Interviewer: What is the target?

Designer: Heptaprenyl diphosphate synthase from Aliicoccus persicus, or possibly one domain of it.

Interviewer: The target sequence is: MSFLEHKVKTALKHNSEYLMPFNADILSTIEHSRMTDKYRKTVDAVVLFNWALLHLDVKPKESDREQHVLVGDYLLAEFYKLVIEDNQLTVLNDMMEISKQIHNKKSRYLSENCNIEKSQLDALLYAPLHYLVEHFFLSKDVKRATERHVQQLMQDKMTLRLKEVM

The starting binder, an 80-residue miniprotein, is: KDLEDFLRDITEFFREFINGDFDDYDDIRKILKKLKKTLKPIRAQNDTNENVLRFLKKMLDRLKRRFRALGGDDFDFDDD

Predicted structure:
Amino acid sequence: MSFLEHKVKTALKHNSEYLMPFNADILSTIEHSRMTDKYRKTVDAVVLFNWALLHLDVKPKESDREQHVLVGDYLLAEFYKLVIEDNQLTVLNDMMEISKQIHNKKSRYLSENCNIEKSQLDALLYAPLHYLVEHFFLSKDVKRATERHVQQLMQDKMTLRLKEVM
Amino acid sequence: KDLEDFLRDITEFFREFINGDFDDYDDIRKILKKLKKTLKPIRAQNDTNENVLRFLKKMLDRLKRRFRALGGDDFDFDDD
Repeated sequence: MSFLEHKVKTALKHNSEYLMPFNADILSTIEHSRMTDKYRKTVDAVVLFNWALLHLDVKPKESDREQHVLVGDYLLAEFYKLVIEDNQLTVLNDMMEISKQIHNKKSRYLSENCNIEKSQLDALLYAPLHYLVEHFFLSKDVKRATERHVQQLMQDKMTLRLKEVM
Repeated sequence: KDLEDFLRDITEFFREFINGDFDDYDDIRKILKKLKKTLKPIRAQNDTNENVLRFLKKMLDRLKRRFRALGGDDFDFDDD
């Protein structure tokens, strides 16, 4: 278990049962990148933002809805706290723009009822992490890890959950 | 600086709130009063990022709704 995942689950105690798991291979890859040590708060913030987006896109059972939303909002609160502590207002604004772009692309794909390609799904799920690779020199192994996970989702019929992630 | 402190306080309170670490309504009411009081000057600062302000308002609204759901009375909040 990565340090960040452990910290989040410890903070949430038994409410961690409502938290959508983040892919462990991706978290491990991020943790082993040398650039993570240099930009730890910013990297953690962006990972939490990406996690919150994925978590909040999942539709929970009605009985779990309140706790599901609260857990997602906690991840967002931690994101805002860390980027402000690290004085990274550019990262904050870029994450908001990425979120808008993800939302717009999801709406377009749903309205057009088109098949989504692997690269498009990878961007929809992991654009915040790709931002770190491109702008904070996070290892390109992270992008390869997101691609592997998306490939597995498409091959393992995890596409039945695509609507929940989208 | 004031924004950093506010974000630290509201994040910790939100975590405690999710975990049910409050004993009674007076504890929740005191914290909500403090958060409202400290947010007002932060909103008055024109340099504060709009995305942050929108998120903070959203969090306070969610905490207020949760307080009411626990049987709290209608707390005297200024209009946002």

Where do they meet?

Designer: The binder's first and third helices lie against a largely helical surface, spanning target residues A11 to N15, E66 to E85 and L92 to M96. Every structure and outcome here is computed, not measured. Each mutant is compared with the reference, the best design so far.

Interviewer: How does combining L to R at position 7, R to M at 8 and F to A at 55 change affinity?

Designer: It probably lowers it greatly, and no reliable pose emerges. In the reference, binder L7 touches target Y80, K81 and I84, binder R8 forms a salt bridge with target E85, and binder F55 covers target L76, A77 and Y80. All three change together, so none can be singled out.

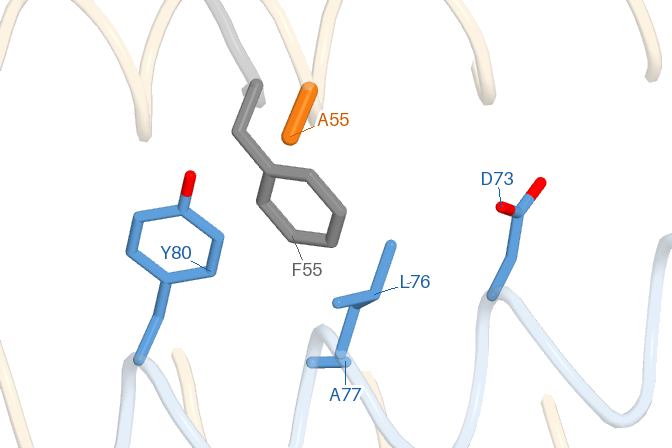
F to A at 55, overlaid on the reference pose near target D73, L76, A77 and Y80, with the old side chain gray, the new orange and the target blue. In every panel, a dashed line is a polar contact in that particular model; the description keeps to bonds found in a majority of the models.

Interviewer: In what direction, if any, does N to Q at position 19 move binding?

Designer: Sharply downward, by prediction. Binder N19 hydrogen-bonds to the target's A11 backbone and to its N15. Glutamine, one carbon longer, keeps the first bond but loses the second, and binder D21 loses its salt bridge to target K13. The amide's exact reach seems to matter.

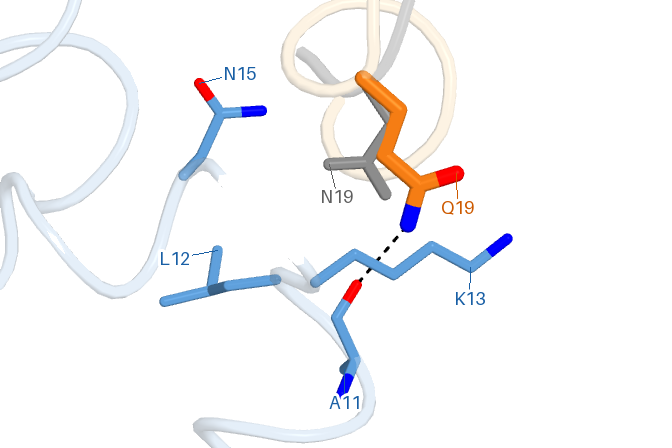
N to Q at 19, beside target A11, L12, K13 and N15.

Interviewer: Is the mutant with only F to A at position 55 a poorer binder than the reference?

Designer: Yes, it is predicted to be poorer. Alanine still meets target Y80 but cannot reach L76 or A77 as the ring does. Fresh contacts along the binder's first helix apparently fail to repay that lost nonpolar coverage.

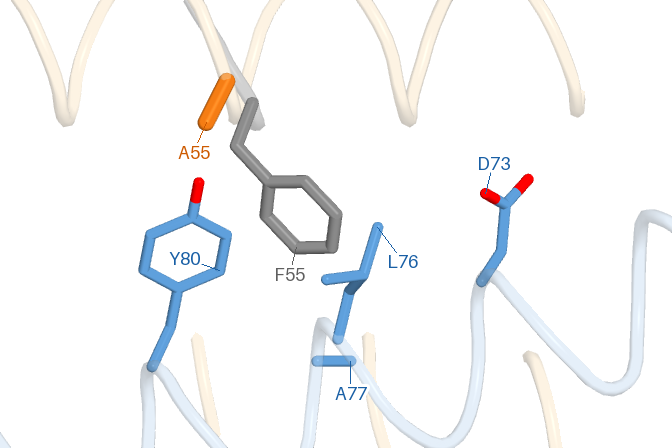
F to A at 55, with target D73, L76, A77 and Y80.

Interviewer: Where does N to G at position 19 stand?

Designer: Far behind the reference in modelled binding, with no dependable pose. Glycine has no side chain to make asparagine's hydrogen bonds or rest against target K13, and it may also loosen the binder's helix.

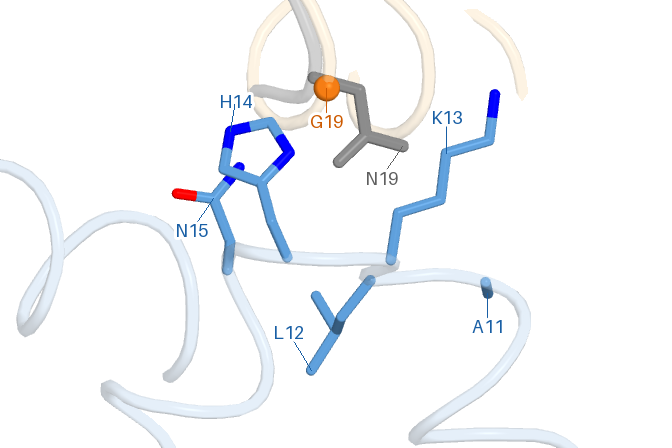
N to G at 19, near target A11 through N15.

Interviewer: Say whether R to I at position 8, F to H at 14 and N to Y at 19 together raise, lower or preserve binding.

Designer: They are expected to lower it drastically, and the complex cannot be placed with confidence. Isoleucine cannot pair with target E85, histidine replaces a nonpolar ring lying on target L70, D73 and Y74, and tyrosine removes the small amide at binder position 19. Their separate effects are unknown.

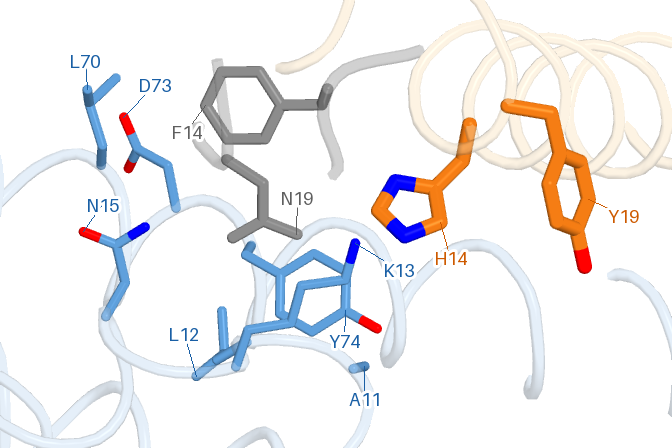
F to H at 14 and N to Y at 19, overlaid on the reference pose near target A11, N15, L70 and Y74.

Interviewer: Does binding survive R to L at position 15 intact?

Designer: Yes, and it is predicted to improve, so this becomes the reference. Binder R15 lies against target A11 and Y74, but its positive charge is close to target K13. Leucine keeps the same packing without a charge, which plausibly relieves repulsion.

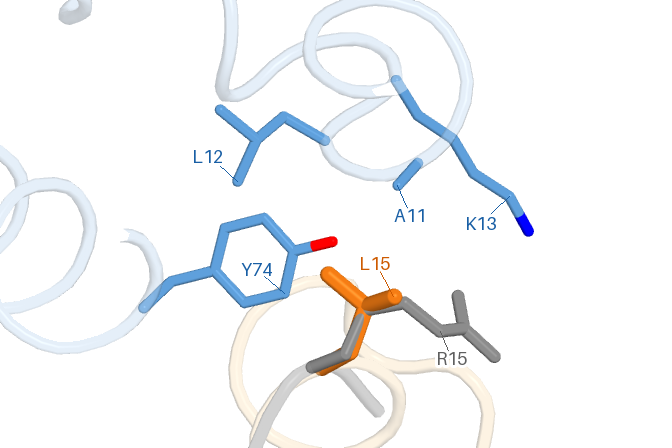
R to L at 15, among target A11, L12, K13 and Y74.

Interviewer: What happens to affinity with E to V at position 4, T to V at 11 and R to H at 66?

Designer: It probably falls. Binder V4 removes a like-charge approach to target E85, and binder V11 adds contact with target K81. Binder H66, however, trades arginine's salt bridge with target E66 for hydrogen bonds to target E66 and D73. That trade may be costly, but it is not isolated.

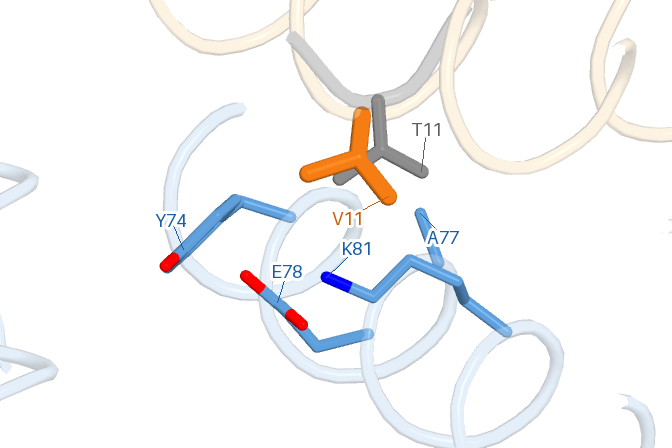
T to V at 11, facing target Y74, A77, E78 and K81.

Interviewer: Which way, if any, does M to Q at position 59 move binding?

Designer: Steeply downward in the model. Binder M59 rests on target A77, whereas glutamine finds no lasting partner, and binder T11 also loses touch with A77. A polar amide seems ill suited to this nonpolar spot.

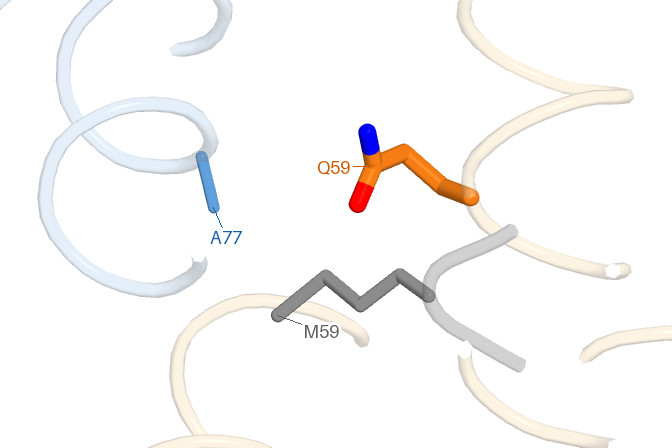
M to Q at 59, near target A77.

Interviewer: Does L to V at position 7 make a poorer binder?

Designer: No, the prediction is for a roughly equivalent one, and the reference stays. Valine gives up leucine's contact with target Y80 but holds target K81 and I84. A smaller nonpolar side chain appears sufficient here.

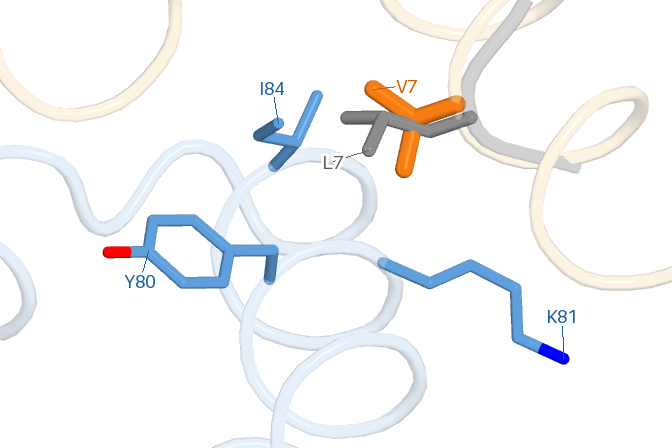
L to V at 7, against target Y80, K81 and I84.

Interviewer: Where does the mutant with F to I at position 14, L to I at 15 and N to Q at 19 stand?

Designer: Far behind the reference in predicted binding. Binder I14 loses target L70, binder I15 loses target A11, and binder Q19 retains only the bond to the target's A11 backbone. The glutamine is already unfavorable alone, so the isoleucines cannot be judged separately.

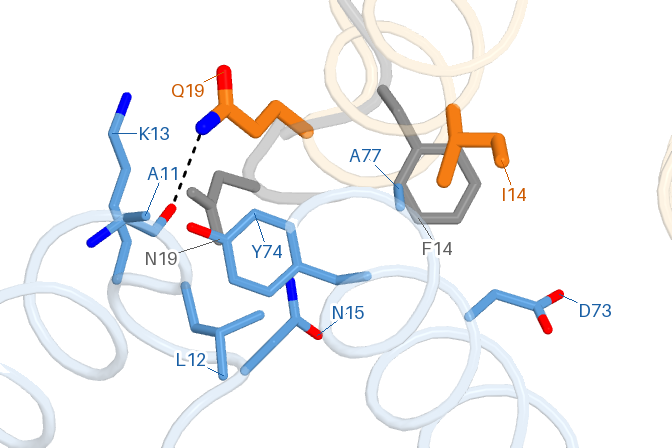
F to I at 14 and N to Q at 19, near target A11, K13, N15, D73 and Y74.

Interviewer: With leucine now at binder position 15, does F to A at position 55 raise, lower or preserve binding?

Designer: It lowers computed binding, this time by a wide margin. Alanine again keeps target Y80 and abandons L76 and A77. Binder T11 slips off target A77 too, suggesting that the ring helps seat the first helix.

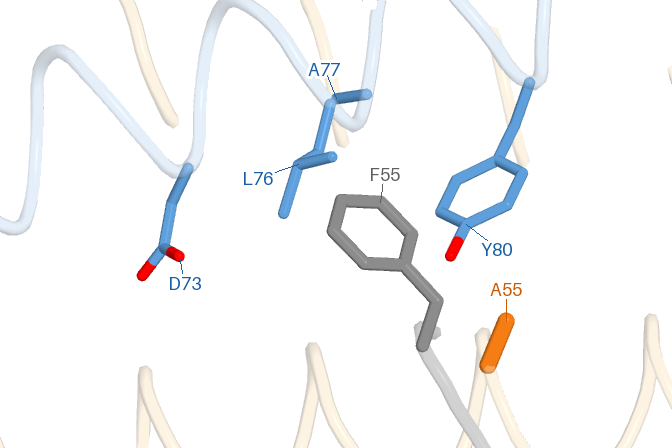
F to A at 55, beside target D73, L76, A77 and Y80.

Interviewer: Does binding hold up under T to V at position 11, L to E at 15 and R to L at 62?

Designer: No, it is predicted to weaken greatly. Binder V11 exchanges target Y74 for K81. Binder E15 hydrogen-bonds to target Y74 but brings a negative charge near target E78. Binder L62 only grazes target D73, where arginine makes a salt bridge. Either charge change could contribute.

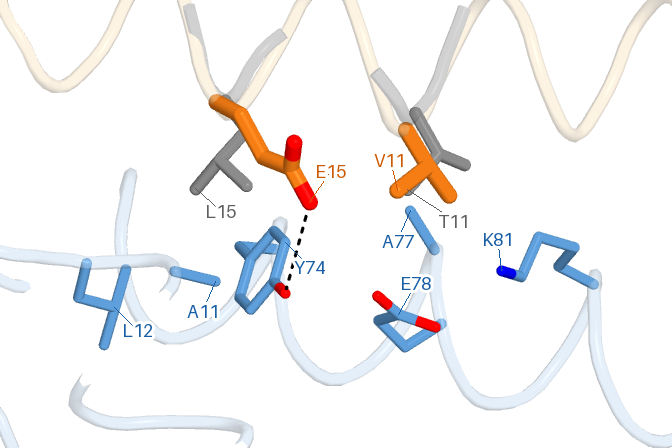
T to V at 11 and L to E at 15, near target A11, Y74, A77, E78 and K81.

Interviewer: How is affinity affected by E to H at position 4, L to F at 15 and F to L at 55?

Designer: It probably drops a long way, and no trustworthy pose results. In the reference these positions meet, respectively, target E85, target A11 and Y74, and target L76, A77 and Y80. A ring may crowd position 15, or leucine may underfill position 55, but both are guesses.

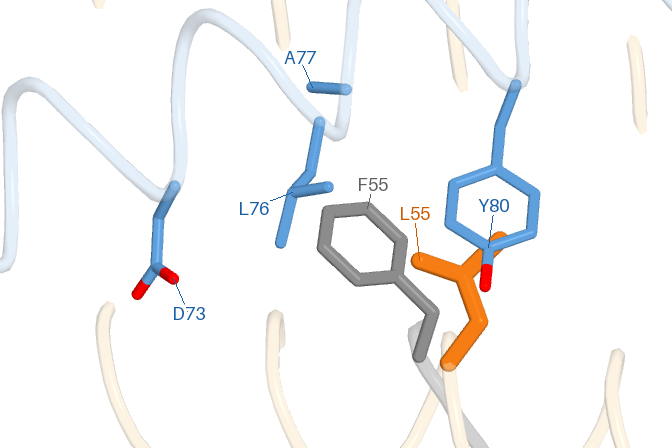
F to L at 55, overlaid on the reference pose near target D73, L76, A77 and Y80.

Interviewer: In what direction, if any, does L to E at position 7 shift binding?

Designer: Far downward, by prediction, without a convincing pose. Glutamate puts a charge where leucine lies against target Y80, K81 and I84. Since valine is tolerated, the likely problem is burying that charge, even with the target's lysine nearby.

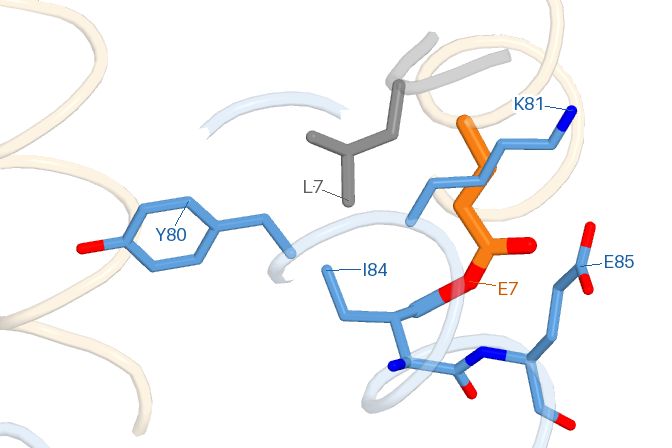
L to E at 7, near target Y80, K81, I84 and E85.

Interviewer: Is the mutant with F to H at position 14, V to I at 52 and K to E at 58 a poorer binder?

Designer: No, it is predicted to bind better and becomes the reference. Binder H14 gives up target D73, stays on target L70 and Y74, and adds a hydrogen bond to the L70 backbone. Binder I52 keeps valine's contact with target Y80 and extends to target I84 and L92. Binder position 58 has no persistent target contact before or after. The new bond and wider packing are both plausible causes, but the credit belongs to the set.

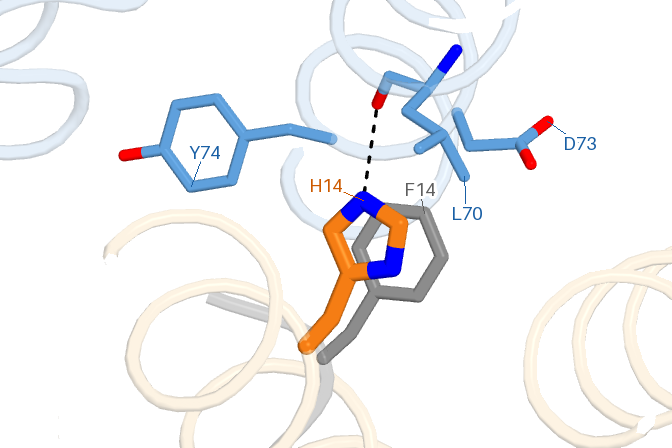
F to H at 14, with target L70, D73 and Y74.

Interviewer: Where do H to N at position 14, L to F at 15 and F to L at 55 leave the design?

Designer: Far behind the reference in expected binding, with the pose unresolved. Asparagine removes the ring lying on target L70 and Y74. The other two mutations, facing target A11 and Y74 and the patch around target A77, also appear together in an earlier unfavorable mutant, which casts suspicion on them without separating them.

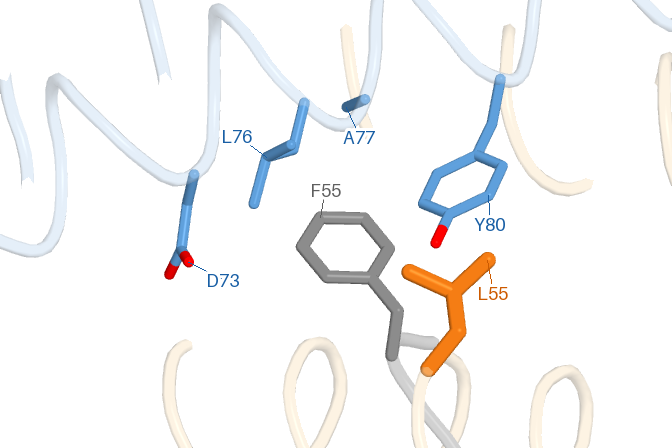
F to L at 55, overlaid on the reference pose beside target D73, L76, A77 and Y80.

Interviewer: Does L to I at position 3 raise, lower or preserve binding?

Designer: It lowers predicted binding severely and leaves no credible pose. Binder L3 touches only target I84, which does not explain so large an effect. Isoleucine branches closer to the backbone and might disturb the helix, but that is speculation.

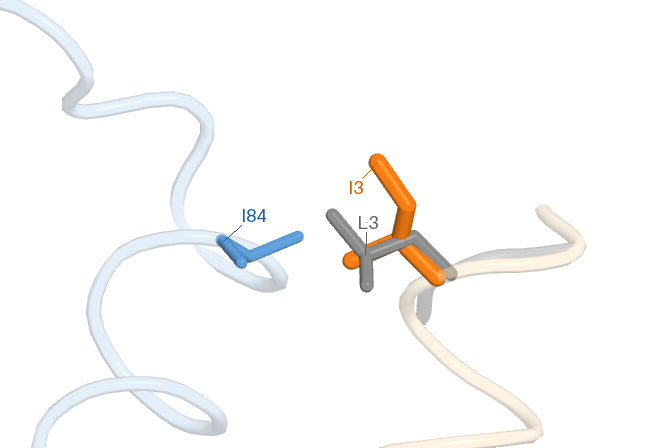
L to I at 3, near target I84.

Interviewer: Which design is best overall?

Designer: The one carrying R to L at position 15, F to H at 14, V to I at 52 and K to E at 58. It is predicted to bind far better than the start, with a confidently modelled interface.

Its sequence is: KDLEDFLRDITEFHLEFINGDFDDYDDIRKILKKLKKTLKPIRAQNDTNENILRFLKEMLDRLKRRFRALGGDDFDFDDD

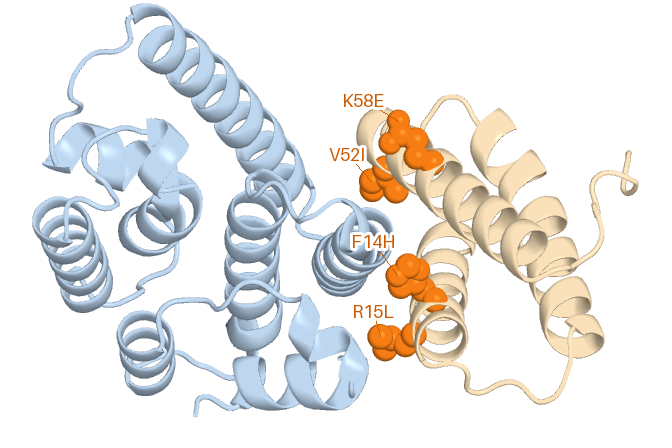
The whole final complex, with the target pale blue, the binder pale orange and side chains that differ from the start as orange spheres.

Interviewer: What does this target want from a binder?

Designer: The predictions favor nonpolar cover over target L76, A77, Y80 and I84, with phenylalanine at binder position 55, methionine at 59, leucine or valine at 7 and leucine at 3. Near target A11 to N15, they favor leucine at binder position 15 and the short amide of asparagine at 19.

Histidine at binder position 14 and isoleucine at 52 are supported only as a group with glutamate at 58. Binder R8, D21, R62 and R66 form salt bridges with target E85, K13, D73 and E66 respectively, and look worth keeping, though none is mutated alone.

The predictions disfavor shrinking binder position 55 to alanine, lengthening or removing the side chain at 19, and placing a polar amide at 59, a charge at 7 or 15, or isoleucine at 3.